Student: The target is a Lactococcus phage envelope protein: MKLLNNLKNAMSKSEKVRPKIGGFPYLAECLREEGFTKNTWYLPSGDSFYFTKEGSLVIPGKPLIEDITTYPPYSEEKLISALRTDQSGETTFLEFLMNTWKSGIVKYEVNFIERYIIYYGADGETYKETYPAVEIN

The starting design is an 82-residue minibinder: DPSSRMDSIAANLIIQYLQLLAEKNPKFRKLYEKVLEKAEKYPANEFGDAIKELLEEYSEEDDGDEDTEDIKEFLEAFKEAQ

Modelled complex:
């Protein structure tokens, strides 16, 4: 079994089919088609975990933000503000990551089967968003 | 567009994949560093166009390395994403 090949296939196919804006559902569906059920990403370390029914693929990360030895208090209001600001194009990608850290988020998890993302605070706080099903041809 | 709020999630997955490819073939470490520089300057929905310019430089490099072919395959798909 070569989970890395499955990941390569999903990434290459996704780049051929996803629109520039609103493309995440297409990438997620390509990953689901290759057998991935979930991805969990940890903000402090940058570690990425892909899951399948038969095992996991780990991409050891590098921290993308600094000063991560302590975690900020969770604030759903700040998280929603960060998400909306980023959606409007007002933050760069790294500013978005920094703003989610400042909102008290330590990891997020995408479920490719149920089509949601959950943002996690350090004390078990959660915030959930869903994304639509799409068709890949 | 509600689905556009997840453009940064897609960008993050792509960056992690590029990081993996750069770790497998150190000659692409500089490319990965430049991708991170673009991540510092652009929102997620403009990120792809900025990366296309960088990645076109690598389309000229062909040394028969299998990891190089993986990068080229991804680059070609990325270019087609418009």
């Amino acid at each position: 079994m070569k989970l890395l090949n499955n990941l390569k296939n999903a990434m290459s196919k996704s780049e051929k089919v996803r629109p520039k804006i609103g493309g995440f559902p297409y990438l997620a569906e390509c990953l689901r088609e290759e057998g991935f059920t979930k991805n969990t990403w940890y903000l402090p370390s940058g570690d990425s975990f892909y899951f399948t029914k038969e095992g996991s693929l780990v991409i050891p990360g590098k921290p993308l933000i600094e000063d991560i030895t302590t975690y900020p208090p969770y604030s759903e209001e700040k998280l929603i503000s960060a998400l909306r600001t980023d959606q409007s194009g007002e933050t760069t990608f790294l500013e978005f990551l920094m703003n989610t850290w400042k909102s008290g988020i330590v990891k997020y998890e995408v479920n490719f089967i149920e089509r949601y993302i959950i943002y996690y605070g350090a004390d078990g706080e959660t915030y959930k968003e869903t994304y639509p099903a799409v068709e890949i041809n | 567009d509600p689905s556009s709020r997840m453009d940064s999630i897609a960008a993050n997955l792509i960056i992690q994949y590029l990081q993996l490819l750069a770790e497998k073939n150190p000659k692409f470490r500089k490319l990965y560093e430049k991708v991170l520089e673009k991540a510092e300057k652009y929102p997620a929905n403009e990120f792809g166009d900025a990366i296309k310019e960088l990645l076109e430089e690598y389309s000229e490099e062909d040394d028969g390395d299998e990891d190089t072919e993986d990068i080229k395959e991804f680059l070609e798909a990325f270019k087609e994403a418009q």

How does it sit on the target?

Tutor: Every structure and outcome here is computed, so however believable, none is a measurement. The binder's first helix lies across a largely hydrophobic surface that includes target Phe24, Leu27, Trp41 and Phe93. Binder Ala39 and Tyr42 make backbone-to-backbone hydrogen bonds with that same Phe93, while the fourth helix runs beside the target helix bearing Lys8, Met11, Glu15 and Lys16.

Student: Taking that as the parent sequence, what happens with binder mutations Ser4 to Gly, Glu23 to Asn and Gly48 to Arg?

Tutor: The modelled interface improves. Gly48, in the third helix, has no lasting contact, whereas arginine forms a salt bridge with target Glu15 and hydrogen-bonds to the target backbone at Glu15 and Arg18. Asn23 trades a salt bridge with target Lys62 for a hydrogen bond to the target's Pro60 backbone, and position 4 stays peripheral. Arginine's reach plausibly helps, though its effect isn't isolated. All three mutations carry forward.

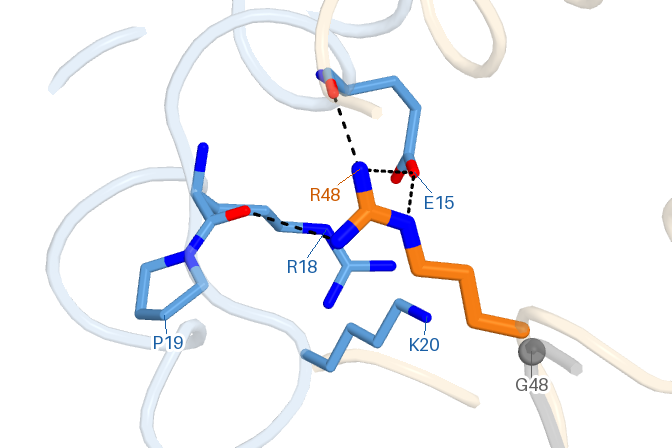
Gly48 to Arg near target Glu15 and Arg18, with the old residue gray, the new orange and the target's residues blue. These views use one predicted model apiece and draw its polar contacts as dashes; the text follows the consensus of the predictions, so the two can differ.

Student: What about Glu73 to Tyr, Phe78 to His and Glu80 to Met?

Tutor: That variant scores level with the parent sequence, which stays. The fourth helix gives up salt bridges to target Lys8 and Lys16, but Tyr73 and Met80 rest against those lysines, perhaps compensating. His78 touches target Glu15 as phenylalanine does.

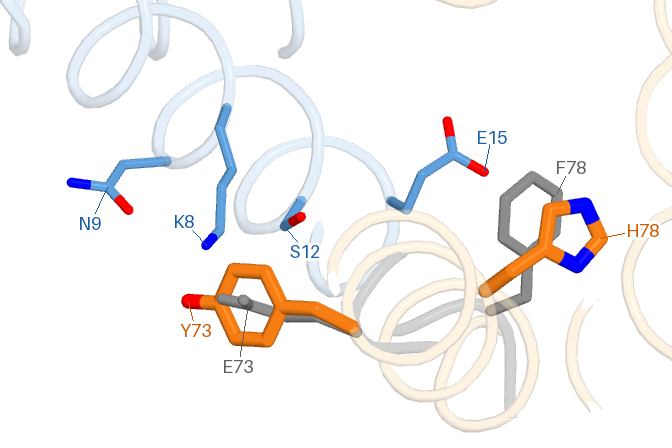
Glu73 to Tyr and Phe78 to His beside target Lys8, Ser12 and Glu15.

Student: And Gln16 to Arg, Asn23 to Ser and Glu73 to Lys?

Tutor: It scores below the parent sequence and is dropped. Arg16 still meets target Trp41 but lacks glutamine's hydrogen bonds to target Asn39 and Ser48. The shorter Ser23 loses target Pro60, and reversing the charge at 73 removes the salt bridge with target Lys8. Any of these losses could matter.

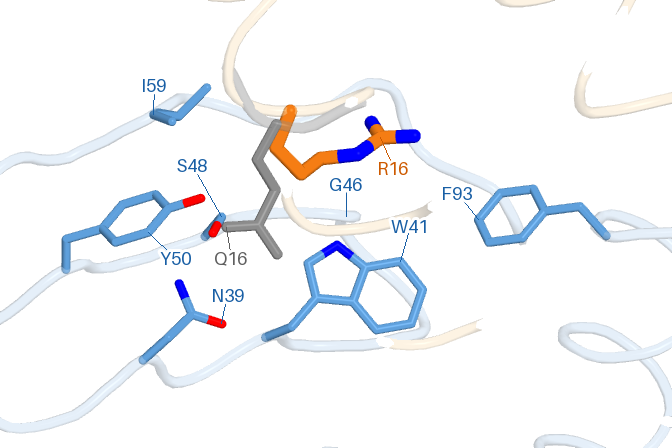
Gln16 to Arg among target Asn39, Trp41, Ser48 and Tyr50.

Student: How do Ala10 to Ile, Leu13 to Met and Asn45 to Arg fare?

Tutor: This variant scores above the parent sequence and replaces it. In the first helix, Ala10 reaches only target Phe24, while isoleucine also meets target Arg18, Gly23 and Leu27. Flexible Met13 gives up target Tyr50 but reaches target Leu31 and Phe112, and Arg45 adds target Gly89. Fuller packing of the hydrophobic patch is a likely explanation.

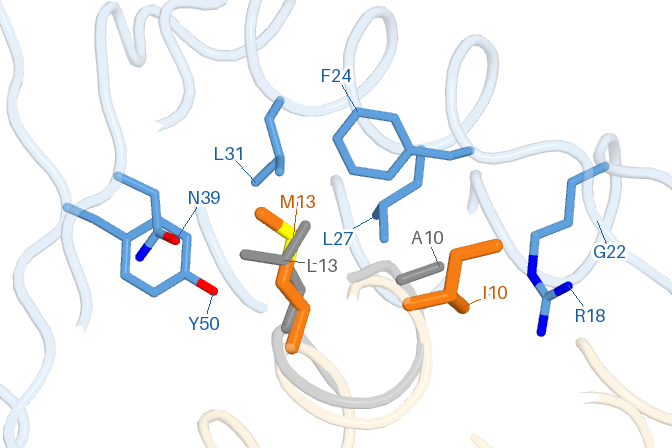
Leu13 to Met and Ala10 to Ile against target Phe24, Leu27 and Leu31.

Student: What comes of Arg5 to Lys, Phe74 to Tyr and Phe78 to Met?

Tutor: The modelled interface improves, and these join the parent sequence. Tyr74 keeps the ring contacts with target Met11 and Glu15 and adds a hydrogen bond to that glutamate, as its hydroxyl allows. In the opening loop, Lys5 leaves target Gln87 to lie along target Glu129 and bond to the target's Thr130 backbone. Met78 keeps the same partner, target Glu15. The added hydrogen bonds may account for the gain.

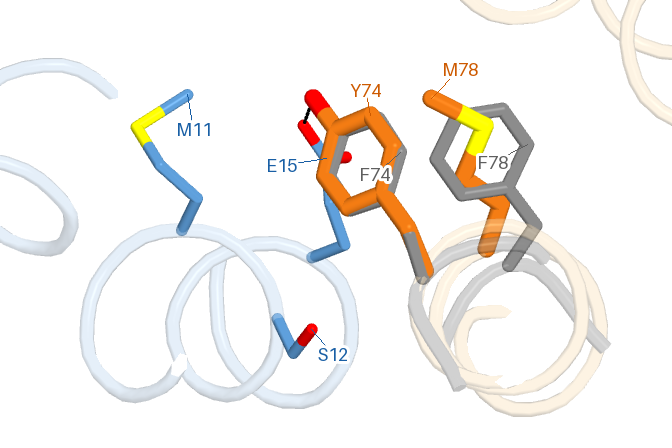
Phe74 to Tyr and Phe78 to Met beside target Met11, Ser12 and Glu15.

Student: Suppose we take Pro43 to Ser, Arg48 to Tyr and Tyr74 to His?

Tutor: The modelled interface deteriorates sharply, so the parent sequence stands. Tyr48 hydrogen-bonds to target Glu15 but cannot form a salt bridge, and His74 loses its hydrogen bond to the same residue. Ser43 still touches target Gly89, so I suspect the poorer pairing around the glutamate, though losing proline's rigidity could contribute.

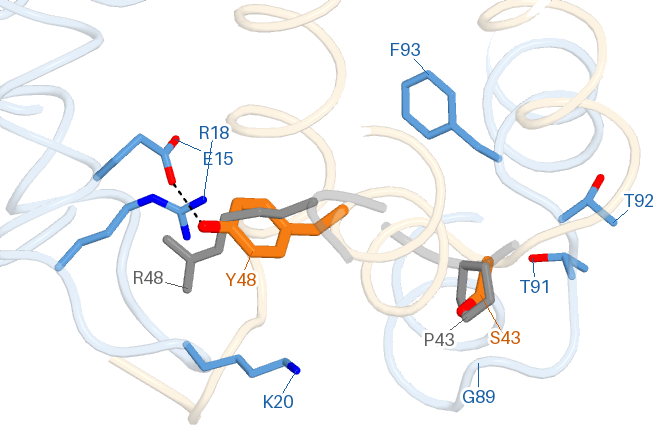
Arg48 to Tyr and Pro43 to Ser with target Glu15, Arg18 and Gly89.

Student: What of Ile10 to Gln, Ala11 to Ile and Asp49 to His?

Tutor: The variant scores below the parent sequence and isn't kept. Gln10 bonds to the target's Phe24 backbone but loses target Arg18 and Leu27, and its polar amide probably suits this greasy spot less well. His49 forfeits the salt bridge with target Lys20. Ile11 touches target Phe93, as alanine already does.

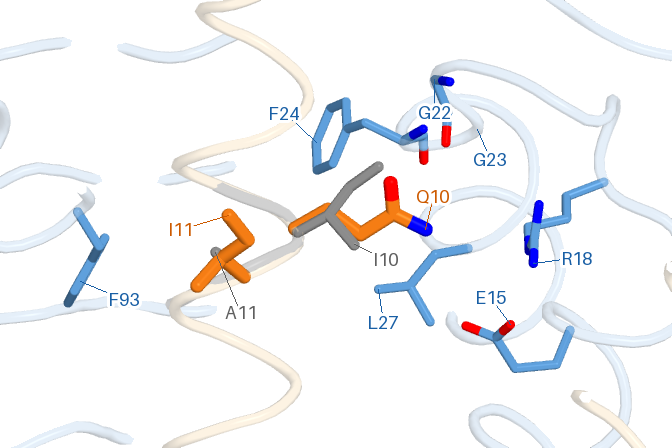
Ile10 to Gln and Ala11 to Ile near target Phe24, Leu27 and Phe93.

Student: And Asp1 to Ser, Gln19 to Leu and Leu20 to Ala?

Tutor: The modelled interface is about as good as before, and the parent sequence stays. Position 1 only grazes the target, Leu19 keeps glutamine's contacts with target Ile59 and Gly61, and Ala20 loses target Leu4 while retaining that isoleucine. This stretch of the first helix seems tolerant.

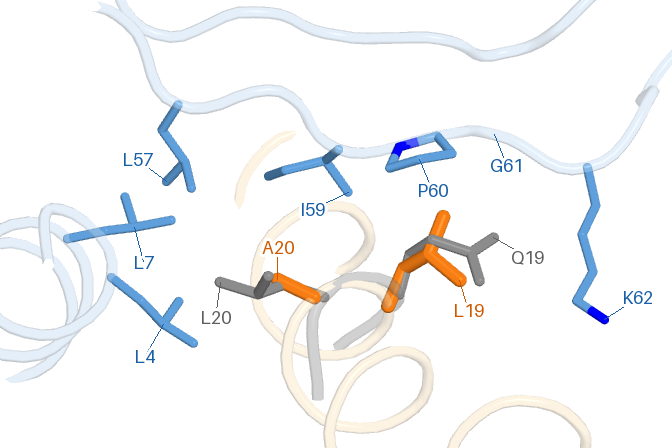
Gln19 to Leu and Leu20 to Ala near target Leu4, Ile59 and Gly61.

Student: How about Asp7 to Ser, Gln19 to Met and Glu80 to Arg?

Tutor: Here the modelled interface deteriorates, and nothing carries forward. Arg80 puts a positive charge beside target Lys16, replacing a salt bridge with likely repulsion. Ser7 loses the hydrogen bond to target Gly22, although its backbone bonds to target Asp86, and Met19 no longer touches target Gly61.

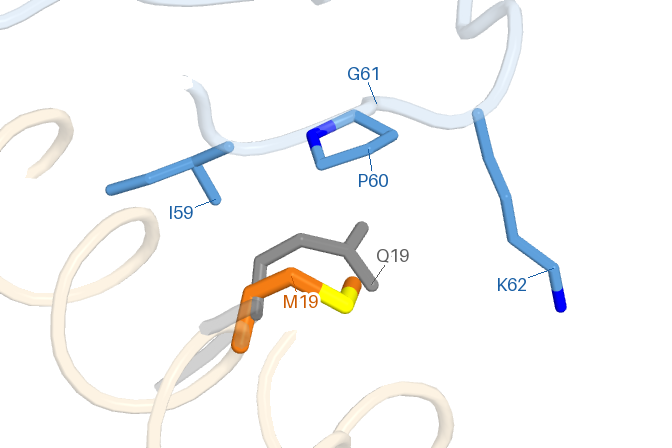
Gln19 to Met beside target Ile59, Pro60 and Gly61.

Student: What do Gly4 to Thr, Ile9 to Met and Ala11 to Ile do?

Tutor: They score far below the parent sequence and are discarded. The binder shifts on the target. Met9 keeps target Phe24 but exchanges target Tyr108 and Ile117 for Val110, Thr4 finds no stable partner, and Ile11 stays on target Phe93. Altered shape along the first helix may unseat it, but no single mutation can be blamed.

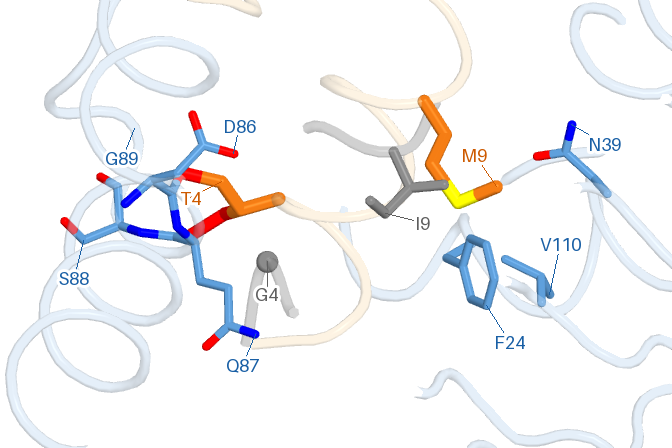
Ile9 to Met and Gly4 to Thr with target Phe24, Gln87 and Val110.

Student: And Ile10 to Leu, Tyr42 to Phe and Ala44 to Asp?

Tutor: The modelled interface deteriorates badly, so these are dropped. No reliable placement emerges, leaving no new contacts to explain it. In the parent sequence, Ala44 lies near target Asp86 and Phe93, where a negative charge might be unwelcome. Leucine also branches differently from isoleucine and may fit less well against target Phe24.

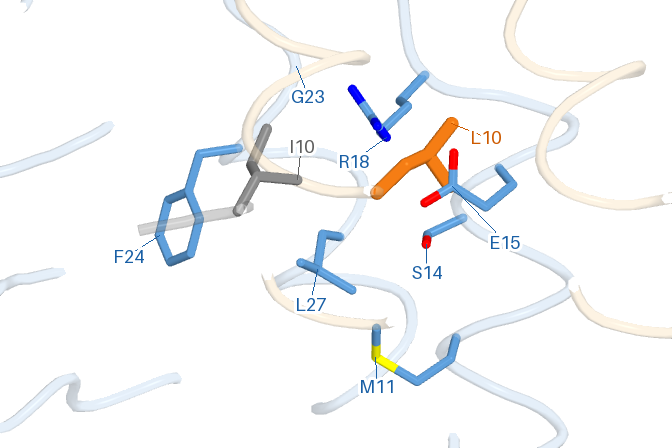
Ile10 to Leu, overlaid on the parent's pose, near target Arg18, Phe24 and Leu27.

Student: What happens with Met6 to Arg, Tyr17 to Pro and Glu80 to Ile?

Tutor: This variant scores far below the parent sequence, which remains. Its position on the target is uncertain, so I can only reason from the old contacts. Arginine brings charge to where Met6 nestles against target Phe24, Ile117 and Tyr131. Proline may disrupt the first helix, and removes a ring resting on target Leu7 and Met11. Ile80 cannot form a salt bridge with target Lys16.

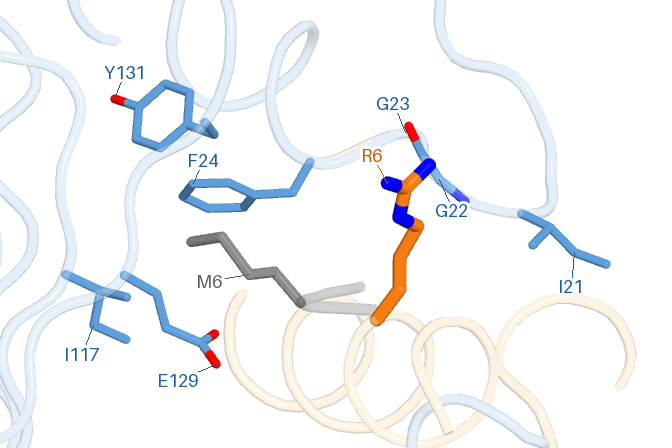
Met6 to Arg, overlaid on the parent's pose, among target Phe24, Ile117 and Tyr131.

Student: What about Ser8 to Met, Ile9 to Phe and Ala39 to Pro?

Tutor: The modelled interface deteriorates severely, with no trustworthy arrangement, and the variant is set aside. Proline lacks an amide hydrogen, so it could upset Ala39's backbone pairing with target Phe93 and Leu94. Met8 removes the hydroxyl available to target Asp86, and extra bulk at 8 and 9 may crowd the helix.

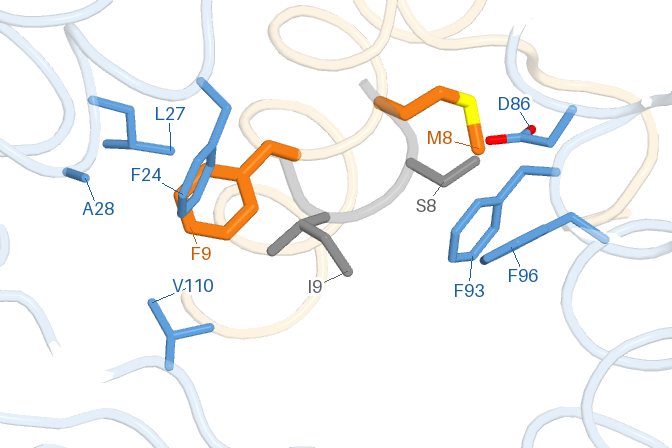
Ile9 to Phe and Ser8 to Met, overlaid on the parent's pose, near target Phe24, Asp86 and Phe93.

Student: How do Lys5 to Ser, Ala11 to Ile and Asn12 to Met compare?

Tutor: They score below the parent sequence and aren't adopted. Met12 still contacts target Trp41 and Phe93 but loses asparagine's hydrogen bond to target Tyr108. Ser5 loses the bond to target Thr130, and binder Tyr42 its backbone bond to target Phe93. Ile11 gains no new partner. Each variant containing it scores lower, though always with other mutations present.

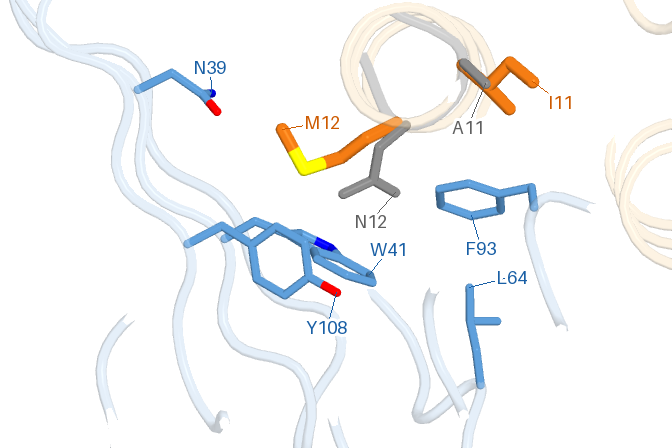
Asn12 to Met and Ala11 to Ile beside target Trp41, Phe93 and Tyr108.

Student: And Ile15 to Met, Gln16 to Ile and Leu36 to Ile?

Tutor: That scores far below the parent sequence and is dropped. The binder cannot be placed with confidence, so the cause is conjecture. Isoleucine cannot reproduce Gln16's hydrogen bonds to target Asn39 and Tyr50, while the other mutations reshape side chains that lean on target Phe93 and Leu64.

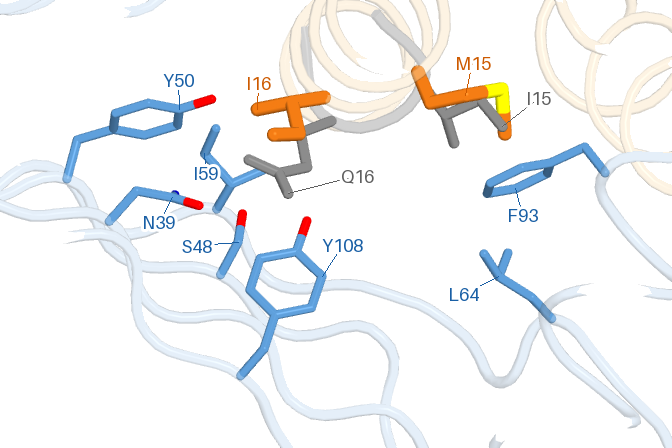
Gln16 to Ile and Ile15 to Met, overlaid on the parent's pose, near target Asn39, Tyr50 and Phe93.

Student: What follows from Ile10 to Met, Pro43 to Met and Ala77 to Val?

Tutor: The modelled interface deteriorates greatly, and the parent sequence is retained. Without a dependable pose, contacts can't say why. Methionine might fit less snugly than Ile10 against target Phe24 and Leu27, losing Pro43 could loosen the loop by target Gly89, and valine might crowd target Ser12 and Lys16.

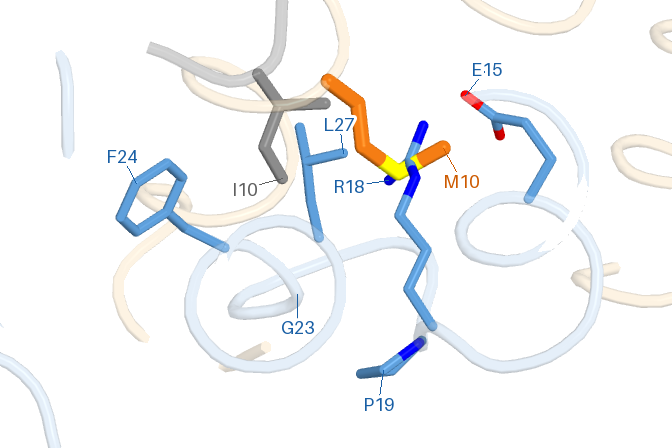
Ile10 to Met, overlaid on the parent's pose, beside target Arg18, Phe24 and Leu27.

Student: How about Asp1 to Ser, Met13 to Phe and Ala81 to Gly?

Tutor: It roughly ties with the parent sequence, which stays. Phe13 keeps methionine's partners and adds target Tyr50 and Val110, suggesting room for a ring. Positions 1 and 81 remain marginal. Hydrogen bonds from binder Ser3 and Lys5 disappear, perhaps offsetting the added packing.

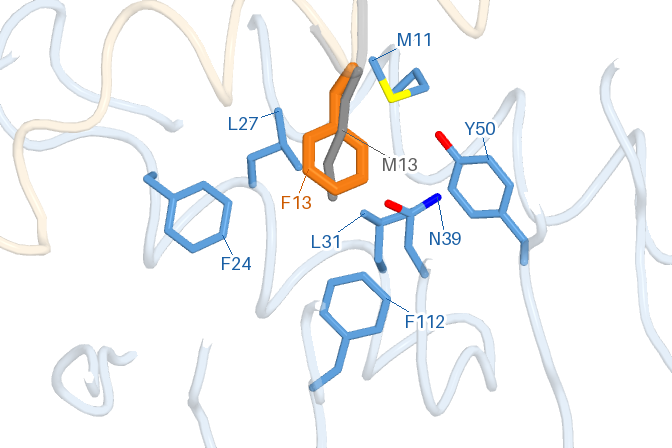
Met13 to Phe among target Phe24, Leu31, Tyr50 and Phe112.

Student: And Ile9 to Phe, Ile10 to Ala and Met78 to Phe?

Tutor: This variant scores below the parent sequence and isn't kept. Phe9 adds target Tyr119, but Ala10 gives up target Arg18, Gly23 and Leu27, probably leaving that patch underfilled. Phe78 still touches target Glu15, while binder Tyr74 loses its hydrogen bond there.

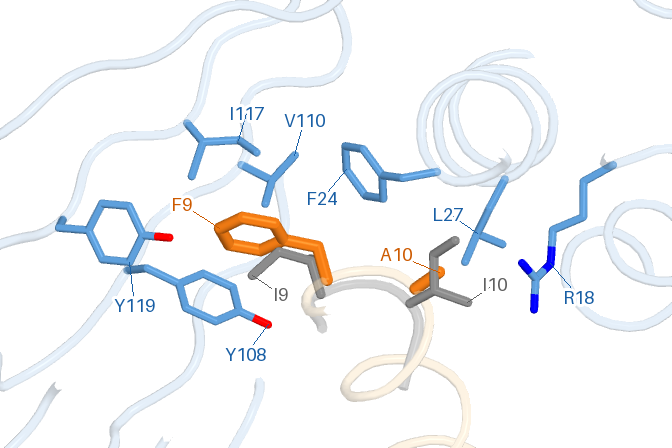
Ile9 to Phe and Ile10 to Ala near target Phe24, Leu27 and Tyr119.

Student: Which design is best overall?

Tutor: The parent sequence that has acquired Gly4, Lys5, Ile10, Met13, Asn23, Arg45, Arg48, Tyr74 and Met78. It scores far above the start, with a confidently predicted interface: DPSGKMDSIIANMIIQYLQLLANKNPKFRKLYEKVLEKAEKYPAREFRDAIKELLEEYSEEDDGDEDTEDIKEYLEAMKEAQ

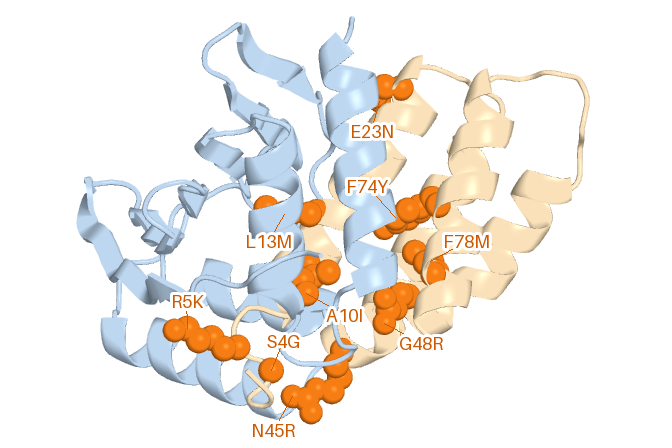
The final complex, with the target pale blue, the binder pale orange and side chains that differ from the start as orange spheres.

Student: So what does this target want from a binder?

Tutor: The mutations come in groups, so individual preferences are inferences. The predictions favor hydrophobic side chains around target Phe24: binder Met6, isoleucines at 9 and 10, and methionine or phenylalanine at 13. Alongside, they favor hydrogen bonding from binder Ser8, Asn12 and Gln16, and backbone pairing of Ala39 and Tyr42 with target Phe93. On the charged flank, they favor binder Arg48 and Tyr74 at target Glu15, and acidic residues facing the target's lysines, though neutral packing can substitute at 73 and 80.

They disfavor positive charges facing those lysines, polar or undersized residues in the hydrophobic patch, and proline within the first helix or at 39. They also suggest keeping position 11 small, and preserving the amides at 12 and 16 rather than trading them for hydrophobic bulk.